# Editing a nanobody against a DUF2116 zinc-ribbon protein

The surface in question was a set of beta strands and their adjoining loops, with aromatic and aliphatic side chains along the strands and many charged ones in the loops. It belonged to a DUF2116 family Zn-ribbon domain-containing protein from Bacteroidota, and the binder was a nanobody of 118 residues.

Target sequence: MEKKTCLNCGAPVQGRADKKFCDDQCRNNYNYKQYADNSNFMRRINHRLKKNRNILESLIPSGEDMTKTPKDRLMREGFDFVYFTHTYETKKGAVYHFCYDYGYLALEGDWYLIVKRKES

Starting nanobody: QVQLVESGGGLVQPGGSLRLSCVASGFTDDTILMNWFRQAPGKEREFVAGVEVVFGSTYYADSVKGRFTVSRDDAKNTVYLQMNSLKPEDTGVYYCKREGLRPKDNLWGQGTQVTVSS

Backbone model:
């Protein structure tokens, strides 16, 4: 017969077969740890998005709202094309990808158009 | 058929100003960029200034920053180039270029002459 143990502290648990925790404190602590792990995952994703946004911002000359850059330069800056927040599609099918308020659009020849969206 | 027509060129003294217009006529595809280029005699066309038409972002060649301004009037399908503090080096034929995603979507105007001379 296998002894039942608390999912949080590992201490023996007595009672009904479906009892998973010693008490409410252990249950609350276990649930908090699960929430914290999820928050850390989301924080790592947002870090990558913010890094991408900052790269796009850095490529636009001071006092301007757009630039063109070759894909190789984005890659050298560490830009990660997997991470974007949303897209904007024109009626002809051009797709801008945005990292928050900065966007990028693929052009021919492995060039990208970088734009800053001025949205209120 | 889509056409681009530039206007507003002319003869002007150094330090003067001109405003160029580029009017798109005919059926208009989804445009991504509207750019101005210029060409001095015996030289290649060079980029001057441009605008991304979906979000209105602008950019400029270093040689014209602070002196030239691009603007648009969407109701008139017109892009403007306001040229201030003109220099003899700004002399040339100014071309409007419309760019889409693919080379075959690109279109040049016929150009307008700008001459900066005493």
């Amino acid at each position: 017969m296998e002894k039942k143990t608390c999912l949080n502290c590992g201490a023996p648990v007595q009672g009904r077969a479906d009892k998973k925790f010693c008490d409410d404190q252990c249950r609350n602590n276990y649930n908090y740890k699960q929430y914290a792990d999820n928050s850390n995952f989301m924080r790592r994703i947002n870090h990558r998005l913010k890094k991408n946004r900052n790269i796009l911002e850095s490529l636009i000359p001071s006092g301007e709202d757009m630039t063109k850059t070759p894909k190789d330069r984005l890659m050298r800056e560490g830009f990660d094309f997997v991470y974007f927040t949303h897209t904007y599609e024109t009626k002809k099918g051009a797709v801008y990808h945005f990292c928050y308020d900065y966007g990028y659009l693929a052009l021919e020849g492995d060039w990208y158009l970088i734009v800053k969206r001025k949205e209120s | 058929q889509v056409q681009l027509v530039e206007s507003g060129g002319g003869l002007v003294q150094p330090g003067g100003s001109l405003r160029l217009s580029c009017v798109a006529s005919g059926f208009t595809d989804d445009t991504i960029l509207m750019n101005w280029f210029r060409q001095a005699p015996g030289k290649e066309r060079e980029f001057v200034a441009g605008v991304e038409v979906v979000f209105g972002s602008t950019y400029y060649a270093d040689s014209v920053k602070g002196r030239f301004t691009v603007s648009r009037d969407d109701a008139k399908n017109t892009v403007y180039l306001q040229m201030n503090s003109l220099k003899p080096e700004d002399t040339g034929v100014y071309y409007c270029k419309r760019e889409g995603l693919r080379p075959k979507d690109n279109l040049w105007g016929q150009g307008t002459q700008v001459t900066v001379s005493s």

Every structure and binding outcome described here was computed, and none was measured. Residues are numbered sequentially along each chain, without an antibody numbering scheme. In each round, a script edited the best design so far, called the template.

## Round 1: N35R + T58S

The N35R + T58S variant's predicted affinity for the target decreased. The edits put a long, positive side chain in CDR1 and removed a methyl group in CDR2. Neither the starting nanobody nor the variant could be placed reliably on the target, so contacts offered no explanation.

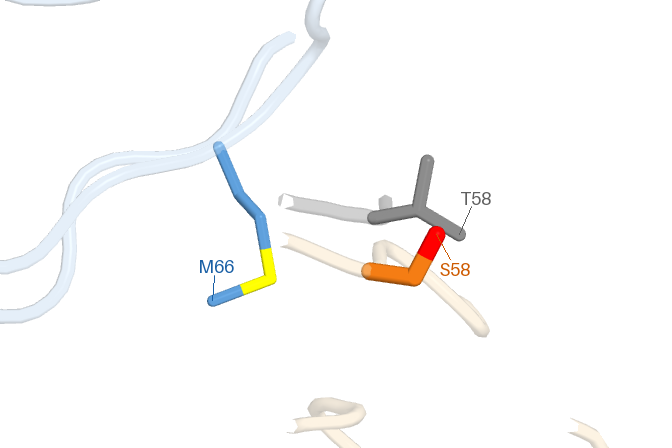
T58S near target M66, with the old side chain in gray, the new one in orange and target residues in blue. Dashes in these pictures mark polar contacts in a single prediction; only those that persist from model to model count as bonds in the text.

## Round 2: F55L + E99R

Carrying F55L + E99R, the nanobody was predicted to bind less well than the template. CDR2 lost an aromatic ring and a charge in CDR3 was reversed, but with the binding position still uncertain, neither change could be tied to a target residue.

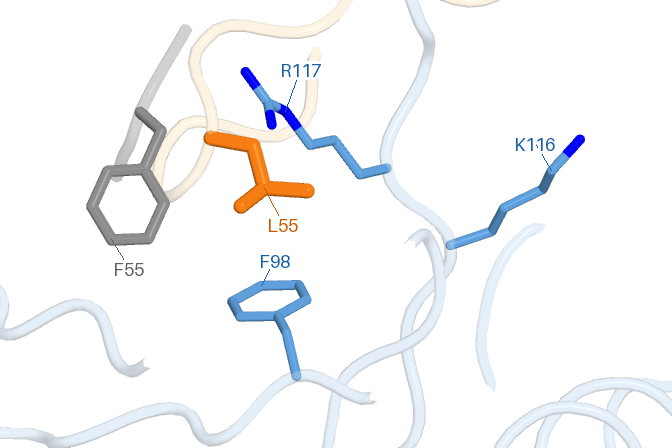
F55L with target F98, K116 and R117, the old binder laid onto the new pose.

## Round 3: F55Y + S57L

Against the template, F55Y + S57L was predicted to make a poorer binder. Both edits enlarged CDR2 side chains, one by adding a hydroxyl and the other by replacing a small polar group with a greasy one. No dependable pose emerged.

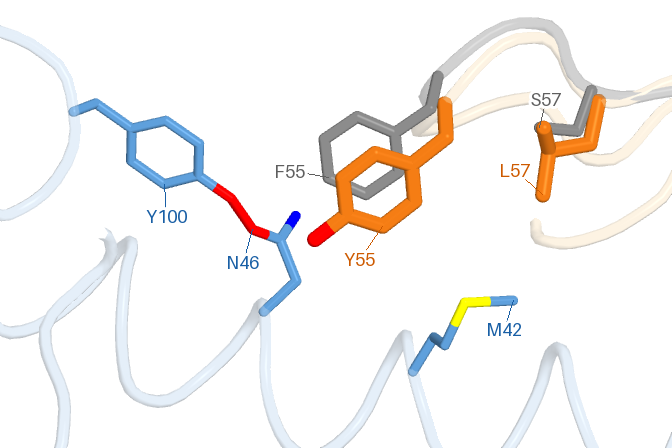
F55Y + S57L with target M42, N46 and Y100, the old binder laid onto the new pose.

## Round 4: T58S + L101Y

For T58S + L101Y, the computed verdict was destabilizing for binding. The CDR2 serine returned, this time with a tyrosine replacing a CDR3 leucine. How the chains met remained unresolved.

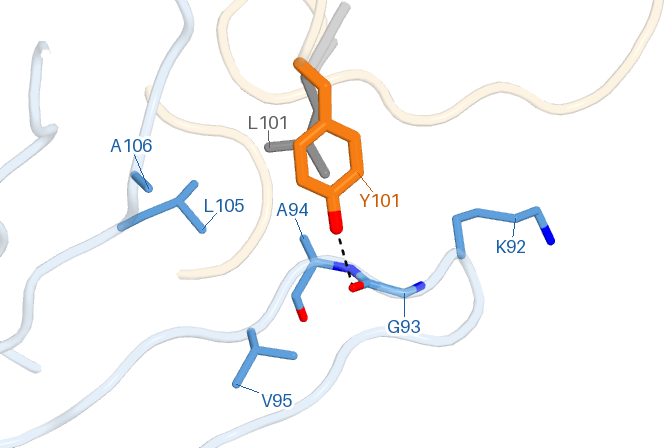
L101Y with target K92, A94, L105 and nearby residues.

## Round 5: I32R + V51F

This round examined I32R + V51F, and predicted binding was diminished. A hydrophobic CDR1 residue became charged, while a CDR2 valine grew into a ring. There was again no trustworthy interface to interpret.

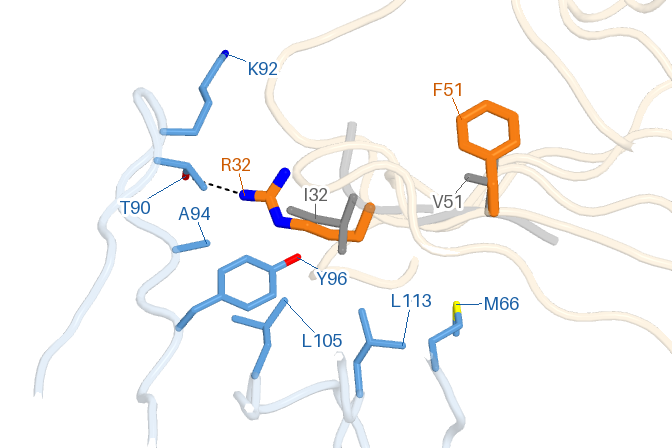
I32R + V51F with target residues including M66, Y96, L105 and L113.

## Round 6: F55M + S57K

With F55M + S57K, predicted affinity fell. Two long, flexible side chains entered CDR2, one of them positively charged, and the nanobody still had no well-defined position.

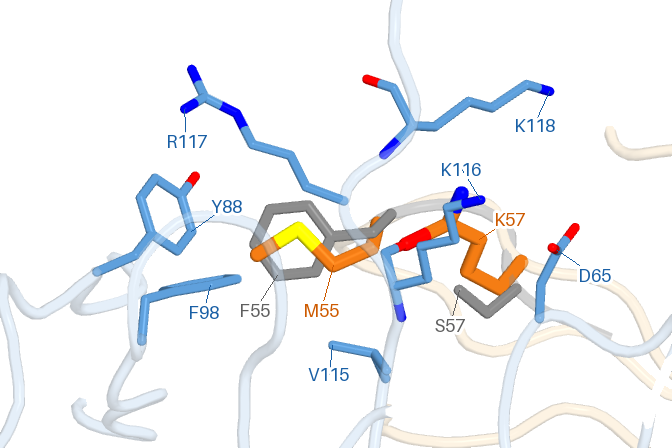
F55M + S57K with target residues including D65, Y88, F98 and V115.

## Round 7: I32V + E52H

The nanobody carrying I32V + E52H was impaired in predicted binding. It had a shorter hydrophobic residue in CDR1 and an imidazole in place of a CDR2 acid. Its placement was too uncertain to explain the loss, and the starting sequence remained the template.

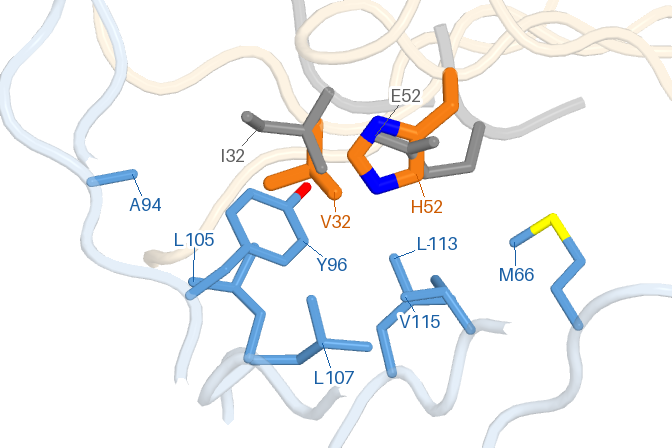
I32V + E52H with target residues including Y96, L105 and V115.

## Round 8: V54F + P103R

V54F + P103R was predicted to make a far better binder, and it became the template. For the first time, the nanobody had a well-defined pose. In CDR2, F54 lay against target Y88, T90 and Y96. In CDR3, R103 used its backbone to hydrogen bond with target E108.

A phenylalanine offers neighboring tyrosines a broader, flatter surface than valine can. Replacing proline frees the backbone and restores its amide hydrogen, which may have mattered more than the arginine's charge. Both explanations were plausible, but the edits arrived together and neither could take the credit alone.

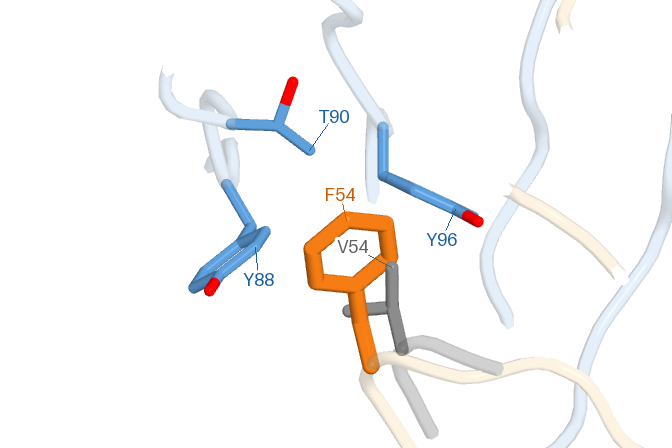
V54F with target Y88, T90 and Y96.

## Round 9: G56I + R102G

The computed verdict on G56I + R102G was unfavorable for binding. In CDR2, G56 had only grazed target K118, and isoleucine added just a glancing contact with target D65. In CDR3, R102 had rested against target E108, which glycine scarcely reached. Removing a positive side chain from beside an acid, for so little in return, may have accounted for the loss.

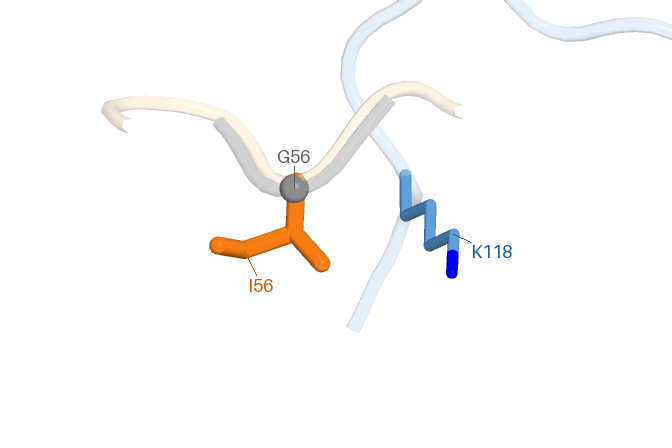
G56I with target K118.

## Round 10: E52Q + L101W

Here the edits were E52Q + L101W, and predicted binding was greatly diminished. In the template, CDR2 residue E52 had hydrogen bonded to target Y96 and leaned on both that ring and target V115. CDR3 residue L101 had nestled against target A94 and L105, while its backbone paired with that of target E108.

The variant had no reliable pose. A neutral amide is generally a weaker hydrogen bond acceptor than a carboxylate, and tryptophan may have been too large for the leucine's place. Either could have contributed.

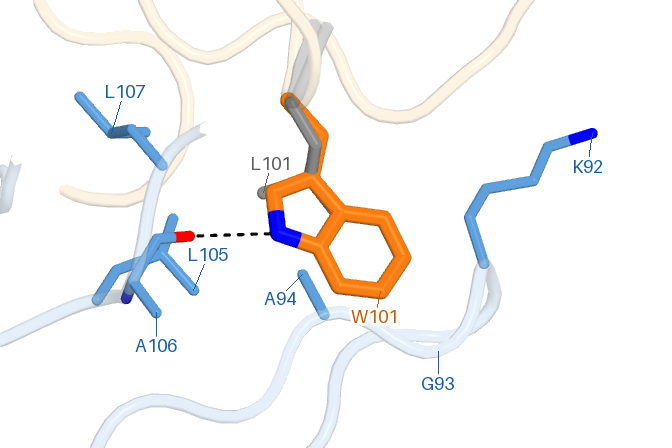
L101W with target A94, L105 and surrounding residues.

## Round 11: S57A + L101Y

The S57A + L101Y variant's predicted affinity decreased. Binder S57 had hydrogen bonded to the backbone of target D65 and K116. Alanine kept the close contacts with target D65, M66 and V115 but, lacking a hydroxyl, lost those bonds.

Binder Y101 still touched target A94 but gave up target L105 and the backbone bond with E108. Binder D29 also lost contact with target K92. Together with the earlier substitutions at 101, this suggested that an aromatic ring fitted there less well than leucine, though none was tried alone.

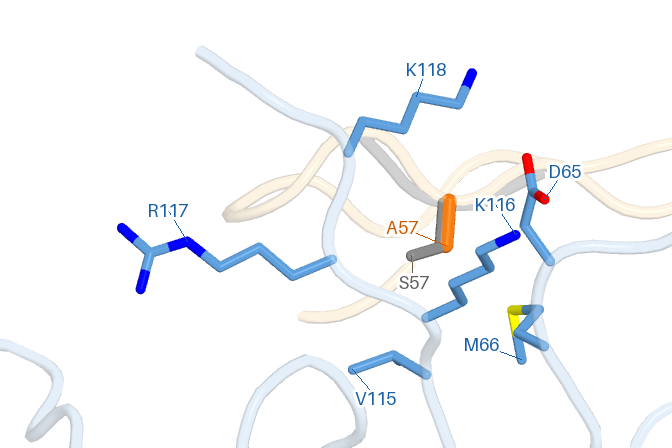
S57A with target residues including D65, M66, V115 and K116.

## Round 12: F54G + G56S

Carrying F54G + G56S, the nanobody was severely impaired in predicted binding and no longer settled into a clear pose. Glycine removed the whole side chain that had covered target Y88, T90 and Y96, whereas binder G56 had merely brushed target K118. The missing ring seemed the likelier cause, although serine could also have altered the loop's shape.

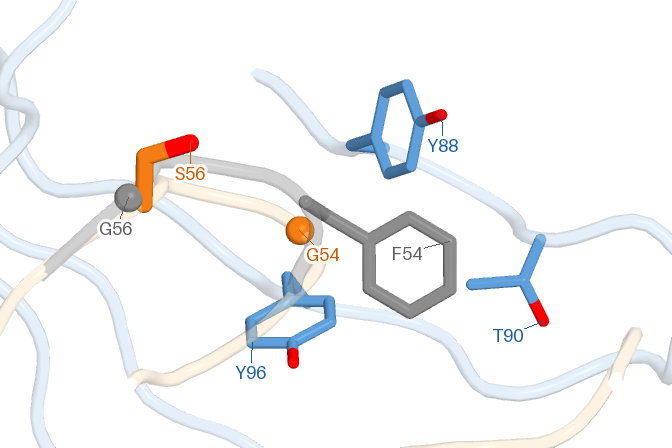
F54G + G56S with target Y88, T90 and Y96, the variant laid onto the earlier design's pose.

## Round 13: D30E + G56Q

Against the template, D30E + G56Q was predicted to give a better binder, and both edits were carried forward. In CDR1, D30 had simply rested on target K92. Glutamate kept that contact, reached target T90, and hydrogen bonded to both T90 and the K92 backbone. Binder T28 also gained a bond from its backbone to K92, while binder D29 let go of that lysine.

Q56 made no consistent contact with the target. The glutamate's extra methylene, extending its reach, was therefore the more visible explanation, though an indirect effect of Q56 remained possible.

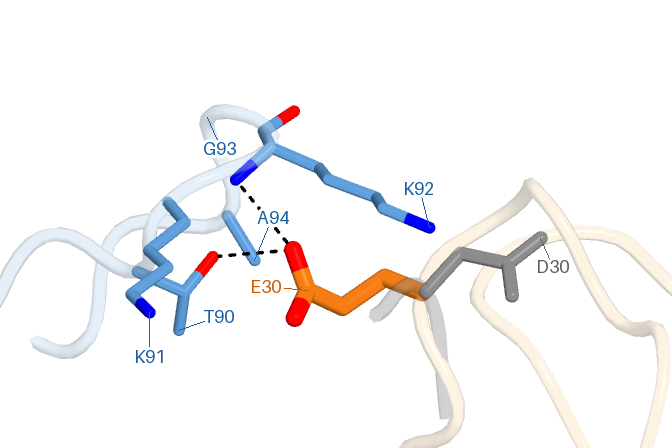
D30E with the target stretch from T90 to A94.

## Round 14: E52D + Y59A

The computed verdict on E52D + Y59A was stabilizing for binding, making this the new template. The shorter acid at binder position 52 preserved the hydrogen bond to target Y96 and the contacts with Y96 and V115. Also in CDR2, Y59 had spread across target P61, E64 and M66, while alanine touched only M66. Framework residue D62 came close to target E64, a pairing of like charges.

These contacts did not explain the gain. Smaller side chains may have let CDR2 sit more comfortably, but that was conjecture.

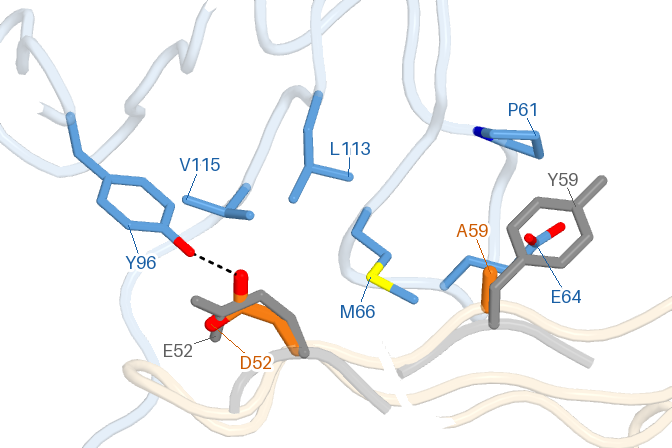
E52D + Y59A with target residues including P61, E64, M66, Y96 and V115.

## Round 15: F54L + F55L

This round tested F54L + F55L, and predicted binding dropped sharply. Binder F54 had covered target Y88, T90 and Y96, and binder F55 had lain against target Y88, Y96, F98 and R117. With two leucines, the pose became uncertain. Since leucine is also hydrophobic, the patch probably needed the size or flat shape of a ring at one or both positions.

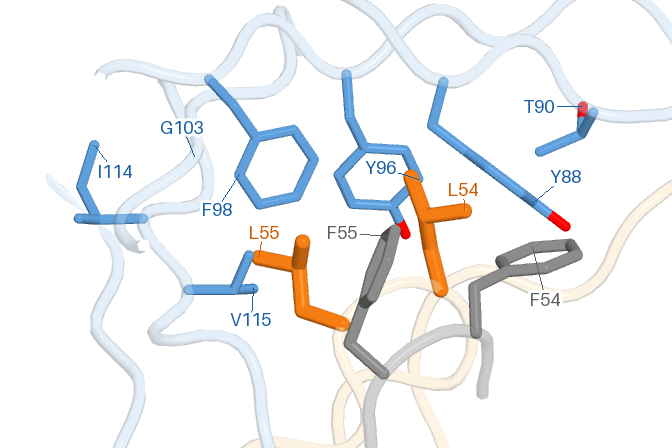
F54L + F55L with target residues including Y88, T90, Y96 and F98, the variant laid onto the earlier design's pose.

## Round 16: F54Y + A59Y

With F54Y + A59Y, predicted affinity declined. Binder Y54 touched the same target residues as the phenylalanine, and the restored Y59 regained target P61 and E64. Binder E30 picked up target A94, binder R102 met target E108, and the like charges of binder D62 and target E64 separated. However, framework K65 lost its hydrogen bond to the backbone of target S62.

Added contact did not translate into a better prediction. The lost bond, or the cost of burying a hydroxyl at 54, may have outweighed it.

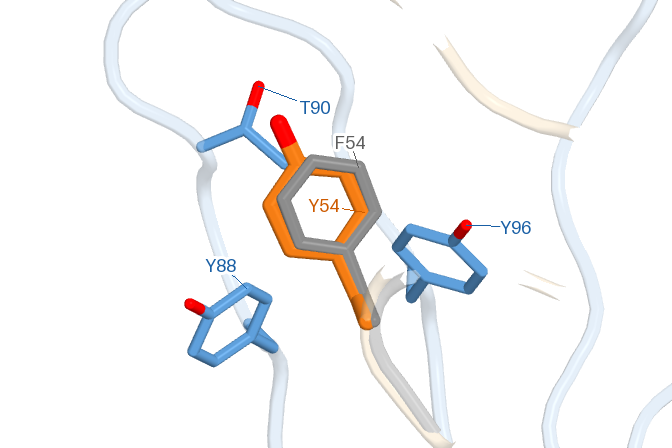
F54Y with target Y88, T90 and Y96.

## Round 17: S57Y + A59Y

Carrying S57Y + A59Y, the nanobody was expected to bind far less well, and its placement became unreliable. Binder S57 had been tucked among target D65, M66 and V115, bonding to the K116 backbone, and binder A59 had touched M66. Earlier designs had held a pose with Y59, so crowding by the ring at 57 was the stronger suspect.

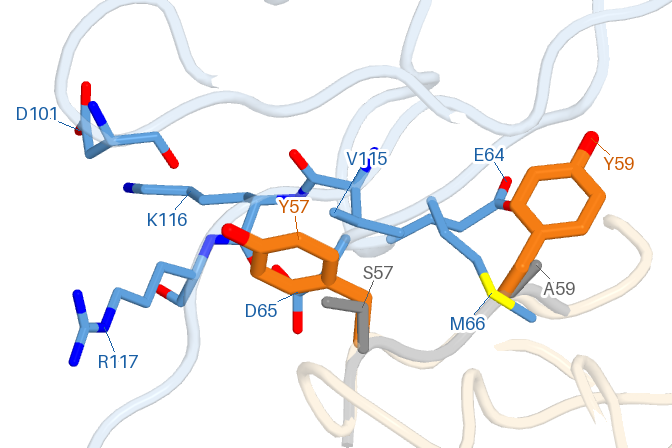
S57Y + A59Y with target residues including E64, D65, M66 and V115, the variant laid onto the earlier design's pose.

## Round 18: E30L + F55D

E30L + F55D was predicted to leave a much poorer binder, with no clear pose. Leucine could not make the side-chain hydrogen bonds that binder E30 had formed with target T90 and K92. Aspartate replaced the ring that had met target Y88, Y96, F98 and R117. Even with that arginine nearby, a small acid was probably a poor match for so aromatic a patch, though the two edits could not be separated.

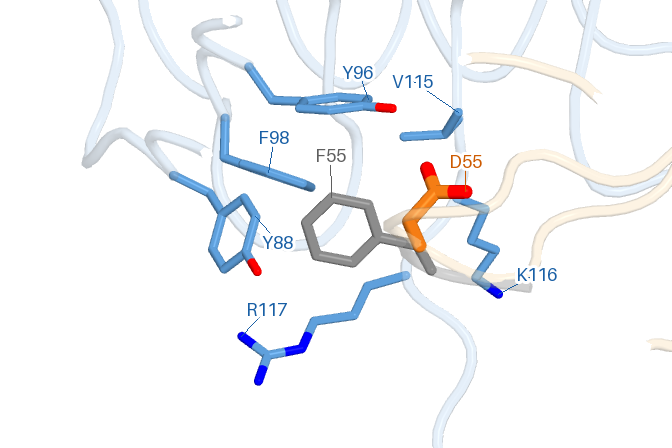
F55D with target residues including Y88, Y96, F98 and R117, the variant laid onto the earlier design's pose.

## The overall best design

The best design came from round 14 and carried D30E + E52D + V54F + G56Q + Y59A + P103R. It was predicted to bind far better than the starting nanobody, with a confidently modelled interface.

Final nanobody: QVQLVESGGGLVQPGGSLRLSCVASGFTDETILMNWFRQAPGKEREFVAGVDVFFQSTAYADSVKGRFTVSRDDAKNTVYLQMNSLKPEDTGVYYCKREGLRRKDNLWGQGTQVTVSS

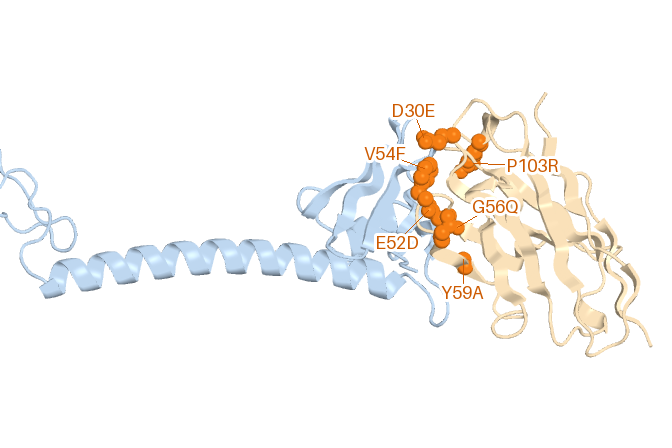
The whole final complex, with the target in pale blue, the binder in pale orange and the side chains that differ from the start as orange spheres.

## What this target wants from a binder

The predictions favored an aromatic core in CDR2, with binder F54 and F55 covering target Y88, Y96 and F98. Beside them, they favored an acid at 52 to bond with target Y96, a small hydroxyl-bearing residue at 57 to reach the target backbone, and alanine at 59 against target M66.

On either side, the preferred design used binder E30 to bond with target T90 and K92, and binder L101 to fit against target A94 and L105. Binder I32 and L33 added hydrophobic contact with target L105, M66 and L113. Backbone hydrogen bonds from binder T28, T58, Y60, L101 and R103 lined the interface, and salt bridges joined binder E99 to target K68 and binder K65 to target E64.

The predictions disfavored designs that removed the rings at binder positions 54 and 55, put bulky aromatics at 57 or 101, or dropped the polar groups at 30, 52 or 57 for nonpolar or uncharged alternatives. Because edits always came in pairs, each preference is an inference about a single position, and whether any of these nanobodies really binds remains unknown.